The starting design was a 94-residue minibinder modelled with its second and third helices against a bacterial class I SAM-dependent methyltransferase. Structures and changes in binding alike were computed, not measured in the lab.

Target sequence: MDKKRTCSQRLKAVVEALPLKPGIRVLEIGCGPGAAAREIVKHIGKGYVLAIDRSEKAIAQAVKNSEEEIRSGRLSFRKAAVEDFLLEPDEQPFDIAFAVRVGALDGRHPGKGEQALPKIAGALTENGKLYIDGGNPLREIPITGYR

Starting design: MSIEERFEKIAKEFMEFVKKFMEKNGGKAPTYDQQRKEFAELAIKYGLNDEFDDLFRNTARELFKGLKAGKSLDEIHEEILRKGAKVIKALEAQ

Computed backbone of the complex, before any changes:
Amino acid sequence: MDKKRTCSQRLKAVVEALPLKPGIRVLEIGCGPGAAAREIVKHIGKGYVLAIDRSEKAIAQAVKNSEEEIRSGRLSFRKAAVEDFLLEPDEQPFDIAFAVRVGALDGRHPGKGEQALPKIAGALTENGKLYIDGGNPLREIPITGYR
Amino acid sequence: MSIEERFEKIAKEFMEFVKKFMEKNGGKAPTYDQQRKEFAELAIKYGLNDEFDDLFRNTARELFKGLKAGKSLDEIHEEILRKGAKVIKALEAQ
Repeated sequence: MDKKRTCSQRLKAVVEALPLKPGIRVLEIGCGPGAAAREIVKHIGKGYVLAIDRSEKAIAQAVKNSEEEIRSGRLSFRKAAVEDFLLEPDEQPFDIAFAVRVGALDGRHPGKGEQALPKIAGALTENGKLYIDGGNPLREIPITGYR
Repeated sequence: MSIEERFEKIAKEFMEFVKKFMEKNGGKAPTYDQQRKEFAELAIKYGLNDEFDDLFRNTARELFKGLKAGKSLDEIHEEILRKGAKVIKALEAQ
């Protein structure tokens, strides 16, 4: 069943602004119950989304809501704080990262940003980019200084 | 079934998948993503939802390390079970 209409419309606008393409690998940071991740999956063909959140309850909800997407192999959820995030040894890096309402990344908590940004950069391909919620409707956070 | 019993069944079938895959593919192991897809199907089969990511990552890590070290699949299976029990205990302590 649909969530509130306002969230769906805003969510679609954010997803449409991402540079998605078939086959892309996307890291979502702070995924909550998975609404953005599920919407992204619709636009990536045989791509992949890993969606992380520090909240075990959010991840449990996201998994329950997303069994079809998980079974298809195009979506996974992981309980993780972004400042502790590392790819597993055999895990491929992501082409883009995306975060919505994450205070560590929008300038509100600069010390937390200093911890998070190197981890995000390490999870991305050499040319990978980080987008956050804000502006119209997204903005890019530079990460080249953290590689 | 307890989480431990569910994981034991998943690990057994996962290692059977790995063995079959390697036999069909000239000794090459399944990629991380191929492992994740199979493990997810097994997790759904045996009802392992909240523990999936921690246990899968443990399983994939031990497979990678064991194959790189030249261990047999049986040795790797034993390590997966041993380390998985620790993961489960840690999750239950939260």

On binder helix 2, Y32 lay against the target's loop residues E88, D90 and E91, and D33 formed a salt bridge with target R25. Binder R36 hydrogen-bonded to target Y48 and the G73 backbone, while I44 rested on target R71. On helix 3, D53 paired with target R78, R57 and R61 both paired with target E88, and F64 covered target P89 and D90.

In trial 1, the binder's D53→Q variant was predicted to bind about as well as the starting design, which remained the current lead. Glutamine gave up the salt bridge to target R78 and instead lay against target F77, hydrogen-bonding to its backbone. The new contacts may have offset the lost charge pair.

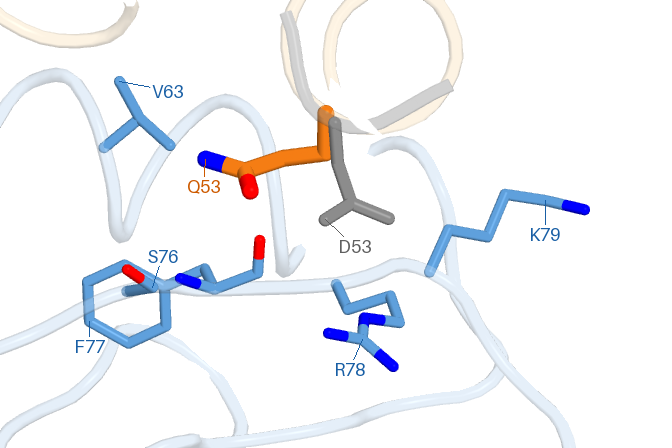
D53→Q near target F77 and R78, with the old side chain in gray, the new one in orange and target residues in blue. Throughout, dashed lines are the polar contacts of just the one model drawn; the discussion ignores those that don't recur across predictions.

For trial 2, calculations indicated that D53→E strongly disfavored complex formation. The variant could not be placed reliably on the target. Glutamate keeps the charge that paired with target R78, and the equally long glutamine had been tolerated, so neither charge nor length alone explained the result.

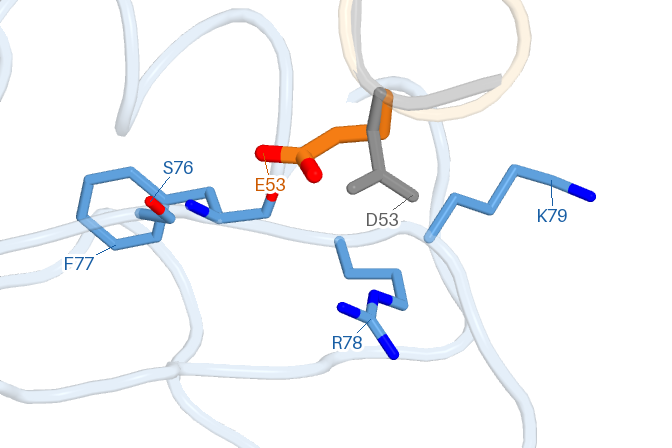
D53→E laid onto the earlier design's pose, beside target S76, F77 and R78.

The I44→Y variant of trial 3 was predicted to bind far more tightly and became the current lead. Tyrosine rested on target R71 as isoleucine had, and binder E41 now also met that arginine and formed a salt bridge. A flat aromatic ring may support the arginine side chain better, holding it within reach of E41.

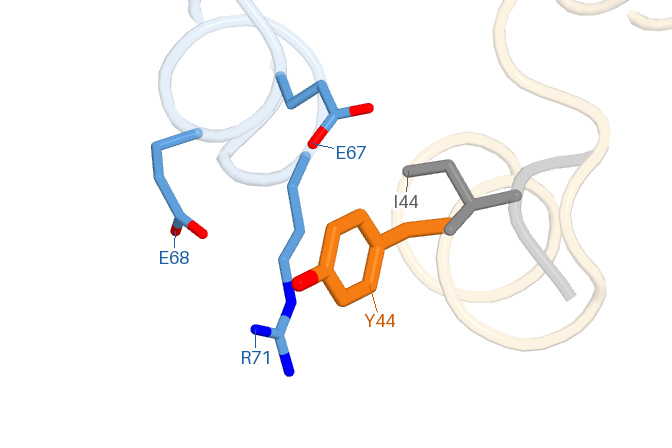
I44→Y beside target E67, E68 and R71.

Under R57→W, in trial 4, modelled binding was far worse, and no dependable pose emerged. The binder's arginine had lain against target R78 and E88, forming a salt bridge with the latter. That pairing probably outweighed any repulsion from R78, although the bulk of tryptophan could also have been the problem.

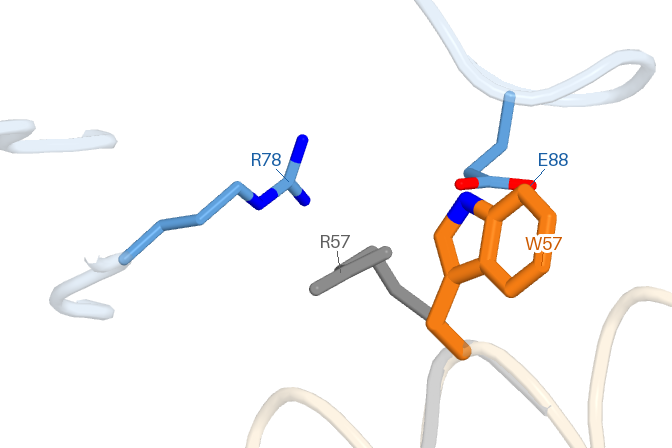
R57→W superimposed on the earlier design's pose, with target R78 and E88.

In trial 5, predicted binding by the K37→S variant trailed far behind that of the current lead. Lysine had only grazed target S72 and G73, and serine still grazed G73. These faint contacts did not explain so large a drop.

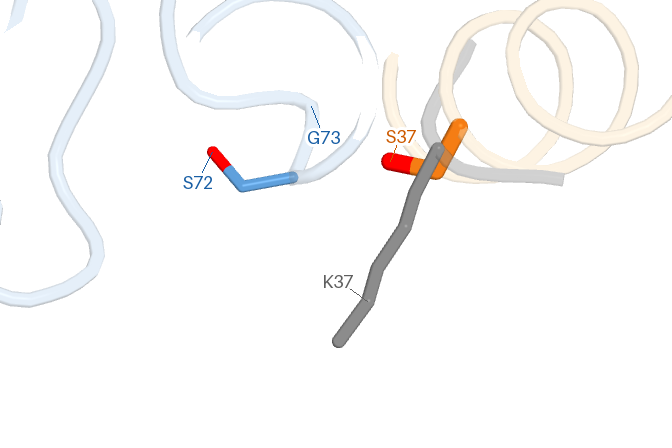
K37→S next to target S72 and G73.

The binder bearing D33→E, in trial 6, was expected to hold the target far less well than the current lead. The salt bridge to target R25 survived, but binder E41 no longer nestled against target R71. Accommodating the longer acid may have shifted helix 2, at a cost further along it.

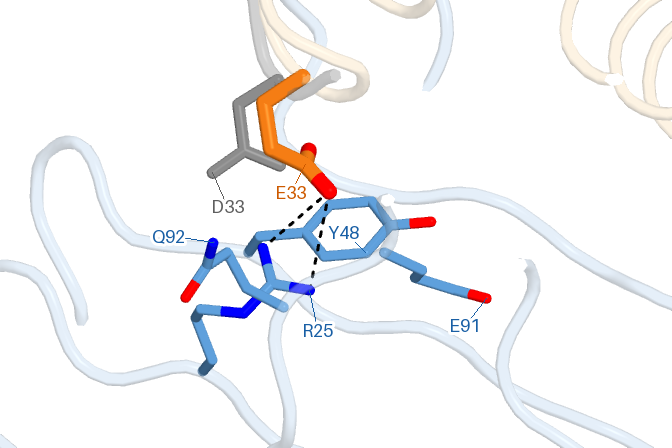
D33→E among target R25, Y48, E91 and Q92.

Modelled with the target in trial 7, the R36→E variant appeared to be a far weaker binder, with no trustworthy placement. Arginine had lain on target Y48 and hydrogen-bonded to the G73 backbone, despite the like charge of target R25 nearby. Glutamate removes that repulsion, but it is shorter and cannot donate the hydrogen bond, which probably mattered more.

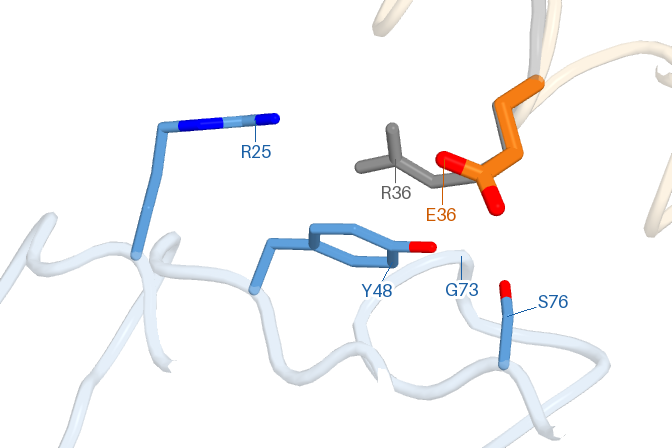
R36→E laid onto the earlier design's pose, near target R25, Y48 and G73.

Calculations for trial 8 indicated that K37→R disfavored complex formation. Where lysine had hardly reached the target, arginine settled against G73 and hydrogen-bonded to the backbone of target K46 and G47, so the contacts did not account for the loss. It cost less than serine had, suggesting some value in a long, positive side chain here.

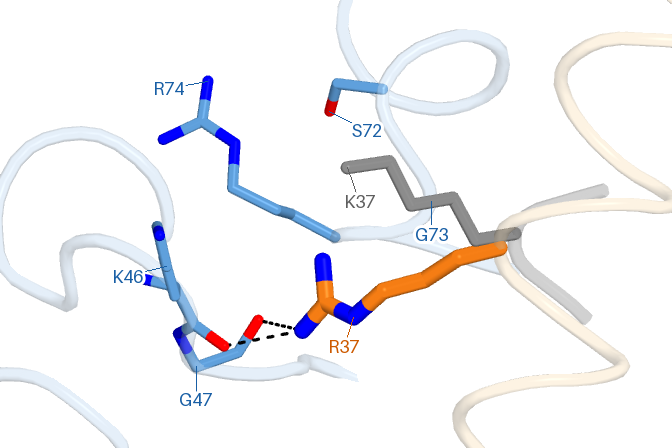
K37→R with target K46, G47 and G73.

Trial 9 combined R36→E and E41→Q, and the variant was predicted to bind far less tightly than the current lead. No reliable pose was found. The mutations removed both the arginine that met target Y48 and G73 and the charge that paired with target R71. Since R36→E had been very damaging alone, the effect of E41→Q could not be judged.

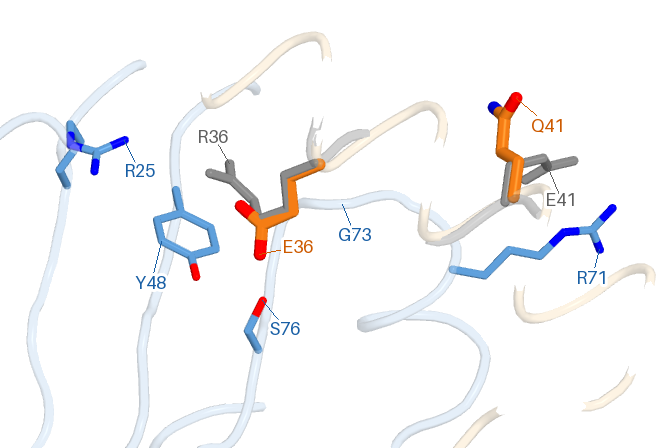
R36→E and E41→Q overlaid on the earlier design's pose, with target R25, Y48, R71 and G73.

Under Y44→D and D53→F together, in trial 10, computed binding was far worse, and the binder's position was uncertain. The ring resting on target R71 and the acid pairing with target R78 were both gone. Either loss, or crowding by the new phenylalanine, could have been responsible.

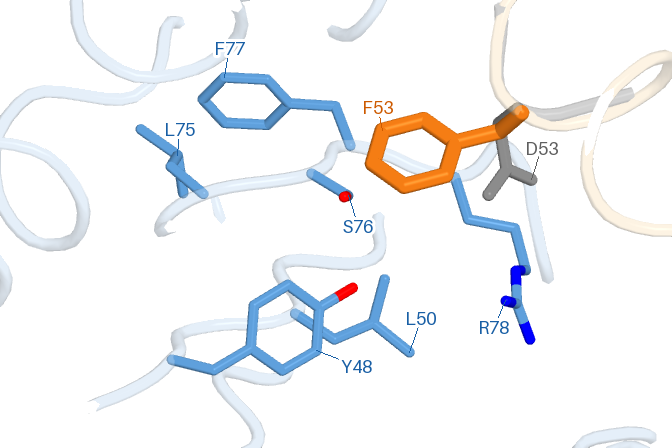
D53→F in the double variant, laid onto the earlier design's pose near target Y48, F77 and R78.

In trial 11, predicted binding by the variant with N49→I and F64→L surpassed that of the current lead, and both mutations were carried forward. Asparagine had only brushed target V63 and E67, whereas isoleucine packed against V63. Leucine kept the contact with target D90 but lost that with P89. The nonpolar match with V63 was a plausible source of the gain, though neither mutation was tested alone.

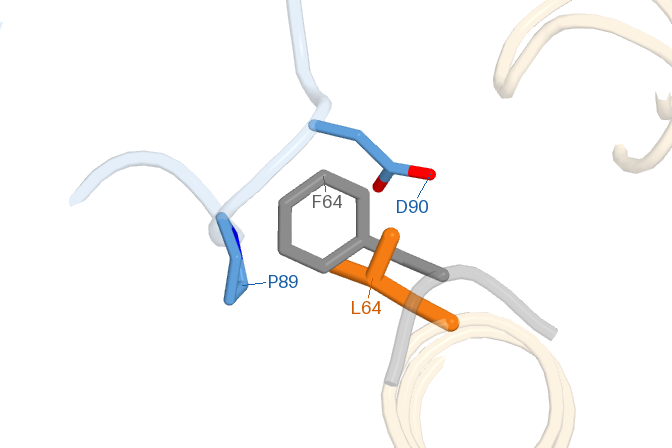
F64→L beside target P89 and D90.

The binder bearing A40→G, in trial 12, was predicted to stick to the target far worse than the current lead. Alanine had made a glancing contact with target I70, and glycine made one with R71, which explained little. Glycine may have destabilized helix 2 or left a small gap against the target's helix.

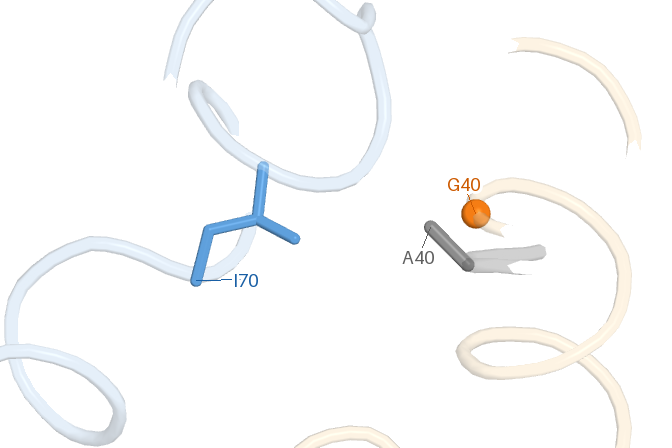
A40→G next to target I70.

In trial 13, the D50→Q variant was modelled as a stronger binder and became the current lead. Aspartate had made no consistent contact, while glutamine hydrogen-bonded to the backbone of target A60 and lay against V63. Binder Y44 also gained a hydrogen bond to target E68. The longer, neutral side chain probably suited this partly nonpolar patch, and its amide can donate a hydrogen bond where aspartate cannot.

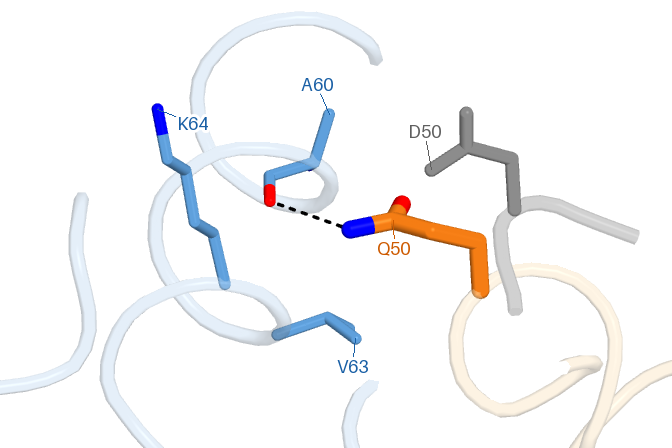
D50→Q with target A60, V63 and K64.

For trial 14, calculations indicated that Y32→K was roughly neutral toward complex formation, and it was not kept. Lysine only skimmed target E88 and E91, where tyrosine had lain along the loop. The hydrogen bonds from binder R36 to target G73 and from binder Y44 to target E68 were also lost. New packing of binder R36, A40 and Q50 against target G73, I70 and A60, respectively, may have compensated.

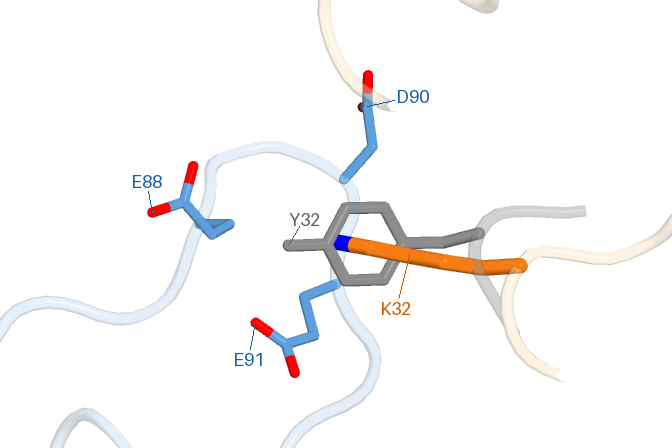
Y32→K beside target E88, D90 and E91.

The Y44→W variant of trial 15 was predicted to bind about as tightly as the current lead, so tyrosine stayed. Tryptophan still rested on target R71 but lacked the hydrogen bond to target E68. This suggested that the aromatic face mattered more than the hydroxyl group.

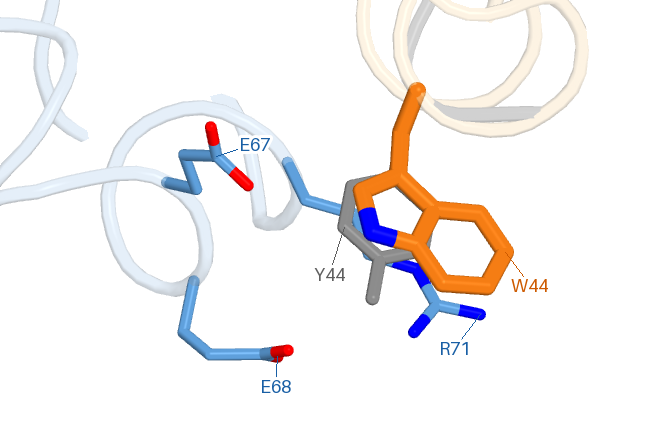
Y44→W near target E67, E68 and R71.

Under R36→E, made in trial 16 on the updated lead, modelled binding was again far worse, with no convincing pose. The mutations gained since trial 7 apparently could not make up for losing arginine's hold on target Y48 and the G73 backbone.

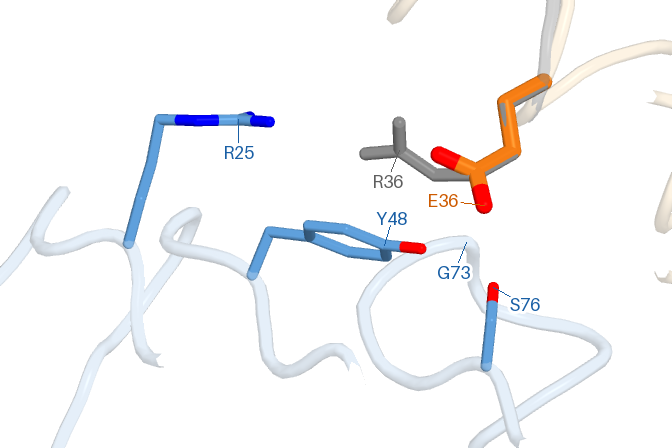
R36→E superimposed on the earlier design's pose, with target R25, Y48, G73 and S76.

In trial 17, computed binding by the Y32→H variant resembled that of the current lead, which was retained. Histidine lay against target E88, D90 and E91 just as tyrosine had, so the smaller ring seemed an adequate substitute.

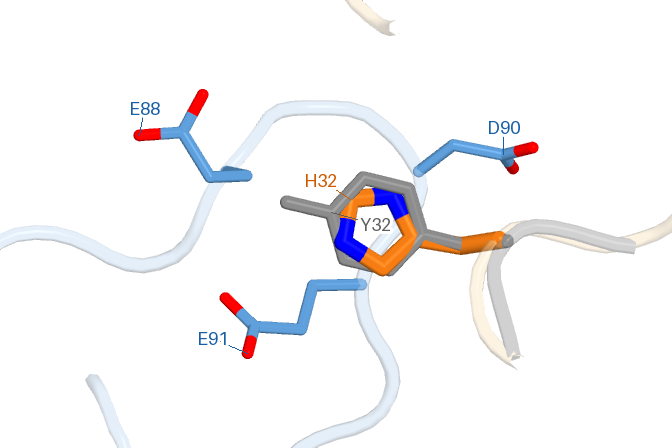
Y32→H alongside target E88, D90 and E91.

The best design overall came from trial 13 and carried I44→Y, N49→I, D50→Q and F64→L. It was predicted to bind far better than the start, and its interface was modelled with confidence.

Final design: MSIEERFEKIAKEFMEFVKKFMEKNGGKAPTYDQQRKEFAELAYKYGLIQEFDDLFRNTARELLKGLKAGKSLDEIHEEILRKGAKVIKALEAQ

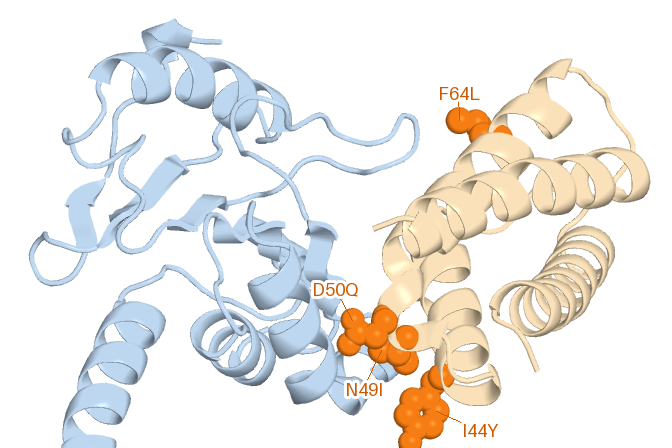
The whole final complex, with the target in pale blue, the binder in pale orange and side chains that differ from the start as orange spheres.

Taken together, the predictions favored a binder that combined packing along the target's helix with specific polar contacts on the neighboring strands and loops. On the helix, target R71 was best served by an aromatic ring at binder position 44, tyrosine or tryptophan, with E41 supplying a salt bridge and A40 alongside. Nonpolar I49 and F52 on the binder covered the target's V63 and I70 patch, although I49 was only assessed together with L64. Position 50 did better with glutamine, which reached the target's A60 backbone, than with aspartate.

Across the strands and loops, the predictions favored binder R36 against target Y48 and G73, the short acid D33 against target R25, and R57 paired with target E88, joined there by the untested R61. Position 53 accepted aspartate or glutamine, position 37 preferred lysine for reasons the contacts left unclear, and position 32 tolerated tyrosine, histidine or lysine. The changes to avoid were glutamate at 33, 36 or 53, serine or arginine at 37, glycine at 40 and tryptophan at 57. Neither preserving a charge nor adding contacts was enough by itself to maintain predicted binding.